Q: The target is the Fe2OG dioxygenase domain of the PKHD-type hydroxylase BP3529 from Bordetella pertussis: KIFPPLFNRYEGGEAFGYHVDNALRPVPGTAERVRTDLSATLFFSEPDSYDGGELVVDDTYGPRTVKLPAGHMVLYPGTSLHKVTPVTRGARISAFFWLQS

The starting design is an 84-residue minibinder: QNFGEFGEDARKVKMFGLELLRALKKAKNKSREEQAKVALRVFRKYGLKAFIKREGKEIYLVIEDPEGELVYFNIKQLVRFLVN

Backbone model:
């Protein structure tokens, strides 16, 4: 269903390289892994309050760049590669969610 | 882009995130204990199993994920990330 969010603050040139949100971690002593159907990023910072910090999602629809107003959210497949470009001014505050059917 | 088959869950997490942010901003000058109680109320309202755990002077908001694993949020850090 809905997993506890990750809250993130990016600043001072911080970036997040391409990766796939397809597992949280294996449970010790089992082979089972948690799978997500969708990932969601909820933006808390206004886009004009920071430079960079663009979410780049590369999925079956091709790469796209997302930088939404505060209070807005983007959904993308949990199997998508994604990254956050460097934040070179201000701070990018966001919440990241995993949604499972 | 919008994934309509998850529309209810998407609206829920959006409302949860915004309500949590608003509630903690309102409690900016309250004690850490009060901030934790406010956050706990929001998490529970949106269906996340949660409780407060004290360890010494630290106060944690503890969330159980759907697989039964515990995620800990130090309330001081949470407020700092979201409010300042």
């Amino acid at each position: 269903k809905i997993f506890p969010p990750l809250f993130n603050r990016y600043e001072g040139g911080e970036a997040f390289g391409y990766h796939v949100d397809n597992a949280l971690r294996p449970v010790p002593g089992t082979a089972e892994r948690v799978r997500t159907d969708l990932s969601a990023t909820l933006f808390f910072s206004e886009p004009d309050s920071y430079d960079g910090g663009e979410l780049v999602v590369d999925d079956t629809y091709g790469p796209r760049t997302v930088k939404l107003p505060a209070g807005h959210m983007v959904l993308y497949p949990g199997t998508s590669l994604h990254k956050v470009t460097p934040v070179t001014r201000g701070a990018r505050i966001s919440a990241f969610f995993w949604l499972q059917s | 882009q919008n994934f309509g088959e998850f529309g209810e869950d998407a609206r829920k997490v959006k409302m949860f995130g915004l309500e949590l942010l608003r509630a903690l901003k309102k409690a900016k000058n309250k004690s850490r204990e009060e901030q934790a109680k406010v956050a706990l109320r929001v998490f529970r309202k949106y269906g996340l199993k949660a409780f407060i755990k004290r360890e010494g002077k630290e106060i944690y908001l503890v969330i159980e994920d759907p697989e039964g694993e515990l995620v800990y949020f130090n309330i001081k850090q949470l407020v700092r990330f979201l409010v300042n």

What does the site look like?

A: It is largely hydrophobic. Binder helix 1 lies across target strand residues M73, L75, F97 and L99. Binder strands 2 and 3 and their connecting loop meet the target loop at I2, F3 and P4, while helix 3 covers target F7 and reaches R9. All structures and outcomes here are predictions from a model, untested by experiment.

Q: What do binder substitutions D9→I and K14→F do in helix 1?

A: Together they are predicted to be damaging. D9 originally touches target I2 and L99, and K14 touches target M73. The variant has no reliable modelled placement, so its contacts cannot explain the loss.

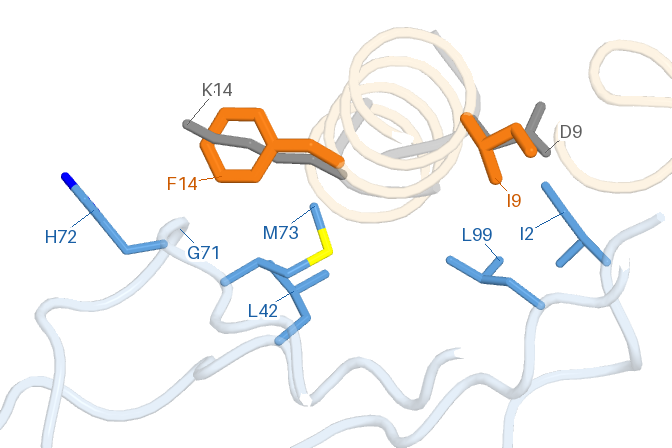
D9→I and K14→F near target I2, M73 and L99, with old side chains gray, new ones orange and target residues blue. Each close-up shows one of several predicted models, with close polar atoms joined by dashes; some don't hold up in repeat predictions, and the text doesn't count them.

Q: And K14→Y with D65→M in strand 2?

A: This pair is expected to reduce affinity. It alters the residues lying against target M73, F3 and P4, but where the replacements settle is uncertain.

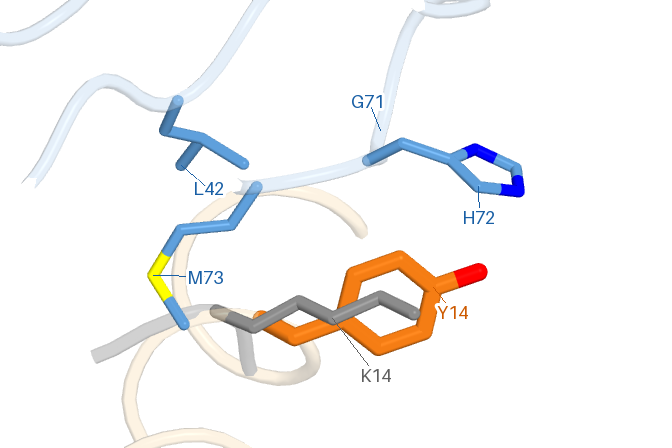
K14→Y beside target L42, G71 and M73.

Q: What about D9→L with L78→F in helix 3?

A: The variant is less likely to bind, by the model. L78 normally rests on target F7. Both replacements add hydrophobic surface, but without a dependable structure the cause stays unclear.

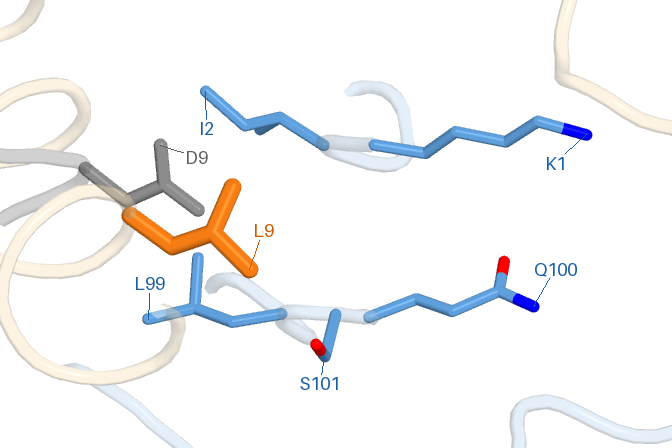
D9→L near target I2 and L99.

Q: How does F43→W fare in helix 2?

A: It is predicted to be harmful, so the starting design remains the current lead. F43 only grazes target P5, and the tryptophan's contacts cannot be assigned with confidence.

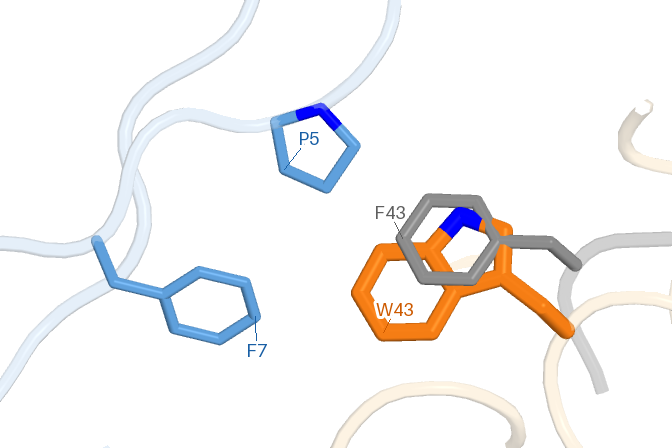
F43→W beside target P5 and F7.

Q: What about F73→Y in strand 3 with F81→I in helix 3?

A: These are expected to enhance affinity greatly, and both enter the current lead. Y73 retains the contact with target F7, and its added hydroxyl allows a hydrogen bond to the target backbone at P5. I81 keeps the backbone hydrogen bond to target R9 and extends its packing from F7 to N8 and R9. Binder F43 also reaches target F7. Neither substitution can take sole credit.

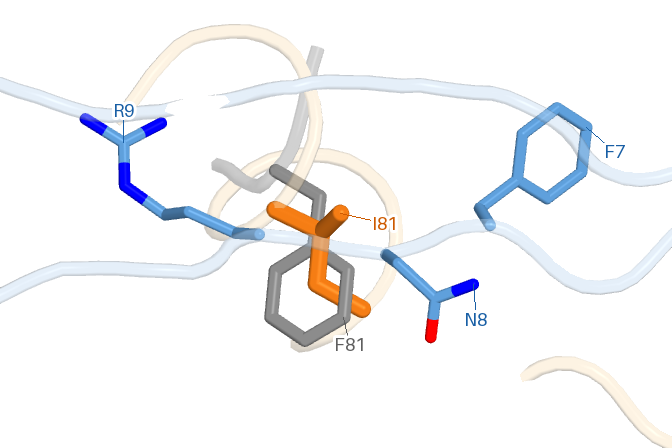
F81→I beside target F7, N8 and R9.

Q: And K14→I with L70→H in strand 3?

A: They are predicted to be severely damaging. I14 adds target L42 to the M73 contact, while position 70 makes no lasting target contact either way. Binder F3, D9 and A10 lose target L38, L99 and L75, respectively, suggesting that helix 1 shifts.

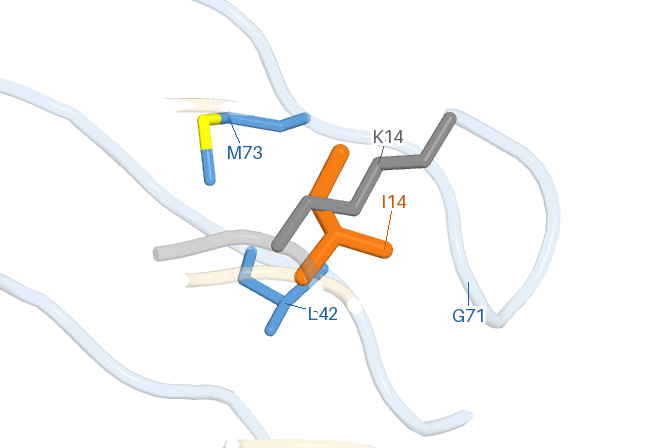
K14→I near target L42, G71 and M73.

Q: What do I63→L in strand 2 and R80→Q in helix 3 do?

A: The expected result is reduced affinity. Position 63 still meets target P4, and position 80 still just brushes target R9. Binder F43 loses target F7, but the contacts otherwise explain little.

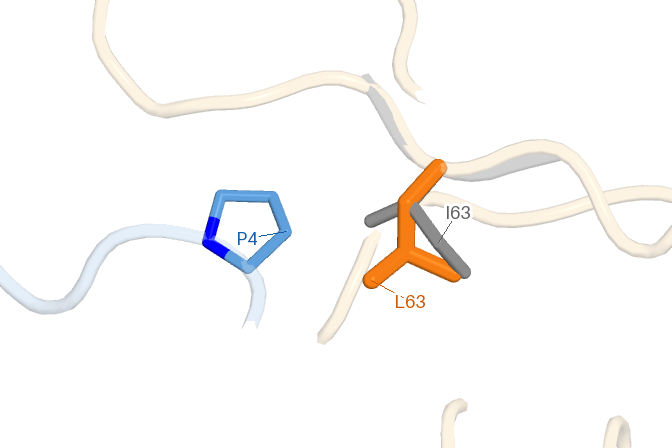
I63→L beside target P4.

Q: How about L82→V in helix 3?

A: By the model, binding becomes far less likely. Leucine spans target F7 and F44, whereas the shorter valine reaches only F7. Bridging both aromatic rings probably matters.

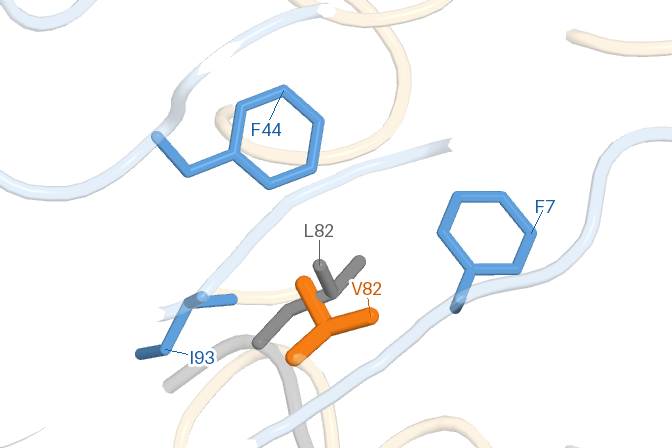
L82→V near target F7, F44 and I93.

Q: What if K14→I comes with E69→K in strand 3?

A: That is predicted to be harmful. I14 keeps target M73, and neither residue at 69 steadily engages the target. Binder D9, A10 and K12 lose target L99, L75 and I2, respectively. Both I14 variants thus shed helix 1 contacts, which implicates isoleucine without isolating it.

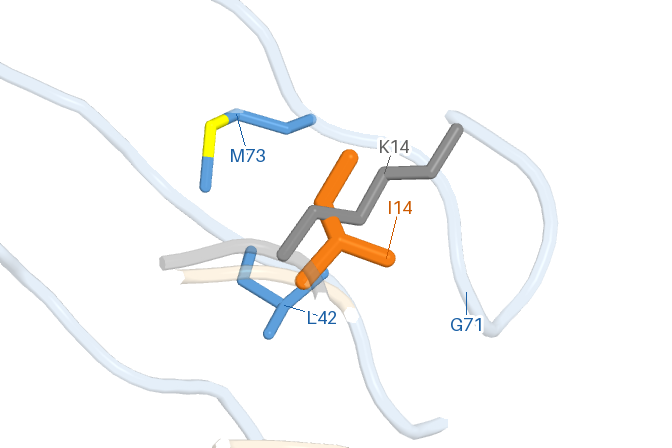
K14→I beside target L42, G71 and M73.

Q: What does the loop substitution L48→W do?

A: It is predicted to be advantageous and joins the current lead. Leucine hardly reaches target I2, while tryptophan lies against I2, F3 and P4. Its broad ring seems well suited to this nonpolar stretch.

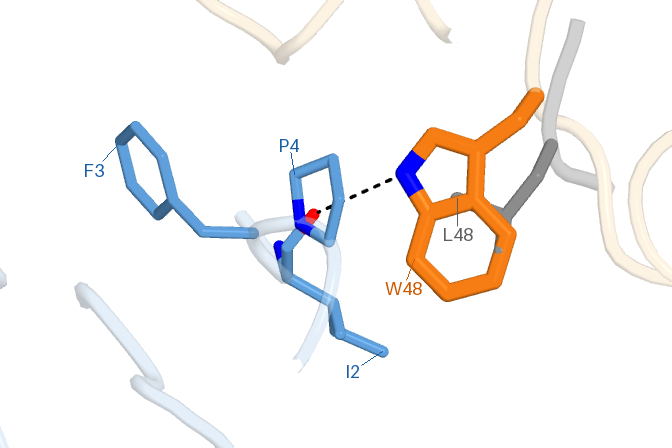
L48→W beside target I2, F3 and P4.

Q: And D65→P in strand 2?

A: It is predicted to be tolerated, leaving the current lead unchanged. Proline keeps target P4 but loses target F3, while binder E67 gains a salt bridge to target K1. These changes may offset each other.

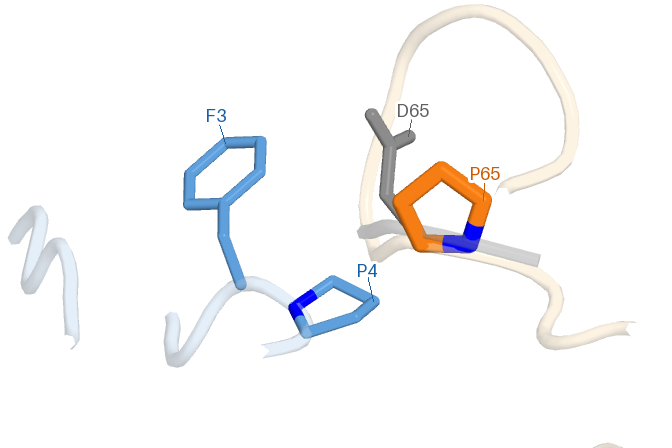
D65→P near target F3 and P4.

Q: How does F43→W fare in the current lead?

A: Here it is predicted to be harmless, though it is not kept. Tryptophan adds target P5 to the existing F7 contact without evident benefit. Given its cost in the starting design, its effect appears to depend on the surrounding residues.

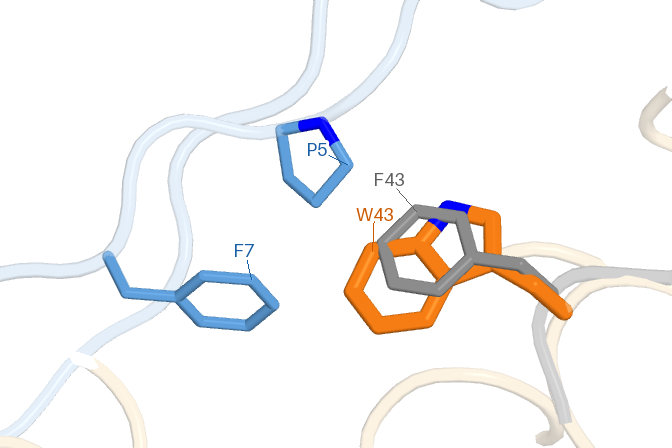
F43→W near target P5 and F7.

Q: What about F16→E in helix 1 with E67→Q in a loop?

A: Affinity is expected to fall. F16 sits against target P5 and F97, while glutamate holds neither, and binder D9 loses target L99. Q67 keeps target F3 and adds V34. Replacing a ring with a charge in nonpolar surroundings is the likelier cause, though the pair leaves that open.

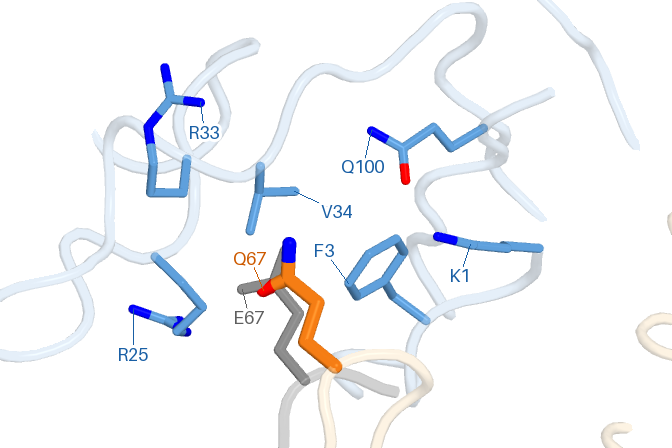
E67→Q near target F3 and V34.

Q: What does I81→V do in helix 3?

A: It is predicted to be tolerated, and I81 stays. The smaller valine preserves the packing against target F7, N8 and R9 and the backbone hydrogen bond to R9.

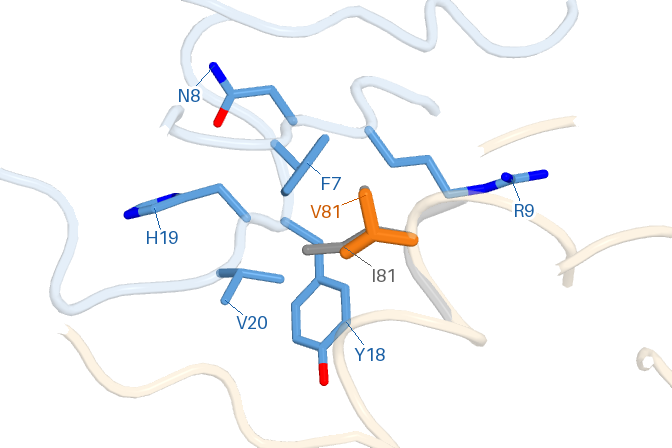
I81→V beside target F7, N8 and R9.

Q: And I81→S?

A: Expected affinity is about the same, so I81 again stays. Serine gives up that packing but retains the backbone bond to target R9, suggesting that side-chain packing here contributes little.

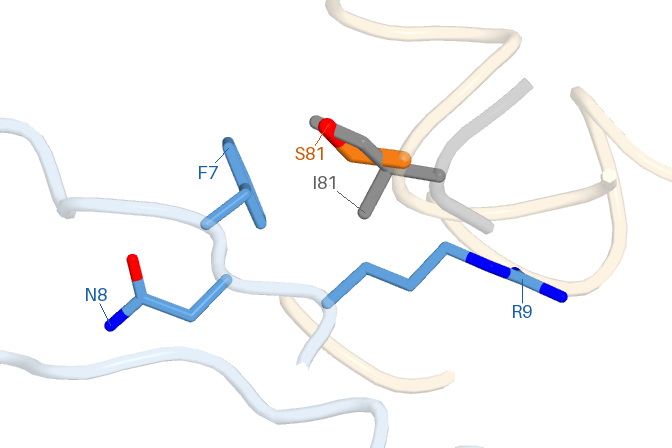
I81→S near target F7, N8 and R9.

Q: How about V13→A in helix 1?

A: This is predicted to be helpful and is carried forward. Alanine keeps target I2 and F97 but releases M73, and binder D9 gains a hydrogen bond to the backbone of target K1. Binder F43 and I81 lose their packing against target F7 and R9, respectively. The smaller side chain may let helix 1 sit more comfortably.

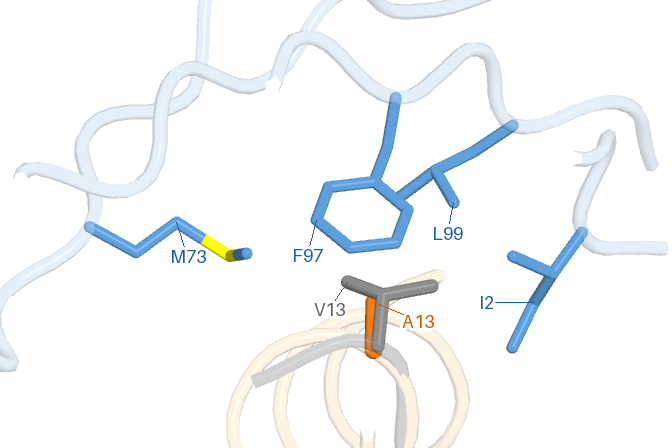
V13→A among target I2, M73, F97 and L99.

Q: What does R80→Y do in helix 3?

A: The model finds it about as likely to bind, and R80 stays. Tyrosine trades a backbone hydrogen bond to target R9 for packing against it and a hydrogen bond to target E11. Binder I81 also regains its packing with target R9, but the exchange appears even.

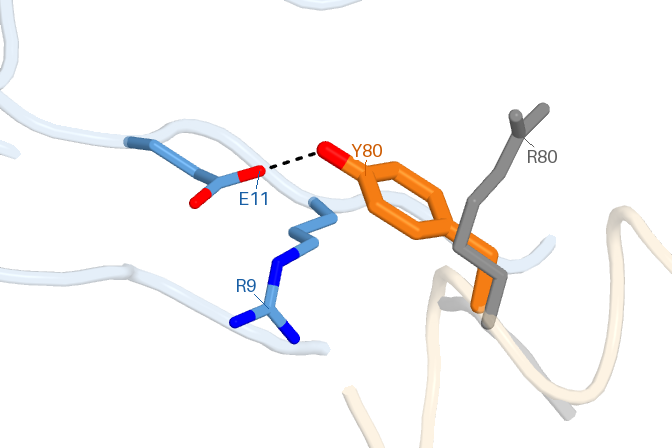
R80→Y beside target R9 and E11.

Q: Which variant comes out best overall?

A: The one carrying V13→A, L48→W, F73→Y and F81→I: QNFGEFGEDARKAKMFGLELLRALKKAKNKSREEQAKVALRVFRKYGWKAFIKREGKEIYLVIEDPEGELVYYNIKQLVRILVN

By the model, it is far more likely to bind than the starting design, and its interface is confidently predicted.

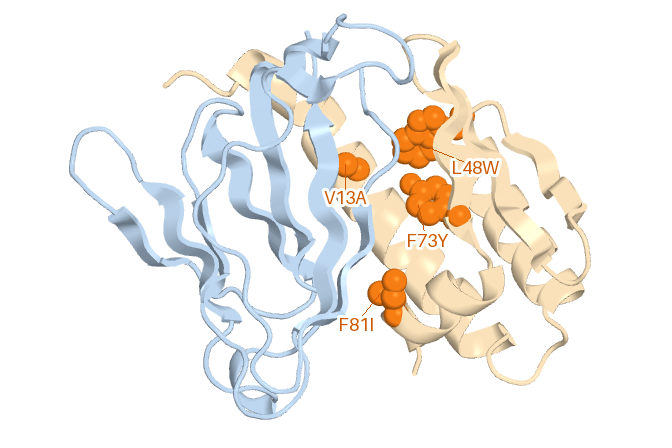
The whole final complex, with the target pale blue, the binder pale orange and side chains that differ from the start as orange spheres.

Q: So what does this target want from a binder?

A: The predictions favor hydrophobic cover for the target's I2 to F7 stretch, together with hydrogen bonds to its backbone. In the best variant, binder W48 covers target I2, F3 and P4 and bonds to the I2 backbone, while binder Y73 bonds to the P5 backbone, although its benefit is seen only alongside I81. They also favor leucine at binder position 82 to span target F7 and F44, a small alanine at 13, and probably an aromatic ring at 16. Binder position 81 accepts isoleucine, valine or serine, each keeping the backbone bond to target R9.

The predictions argue against shortening binder L82 and, less firmly because the evidence comes from paired substitutions, against a charge at 16 or bulky hydrophobic and aromatic residues at 9 and 14. Extra contacts alone do not guarantee a better predicted binder.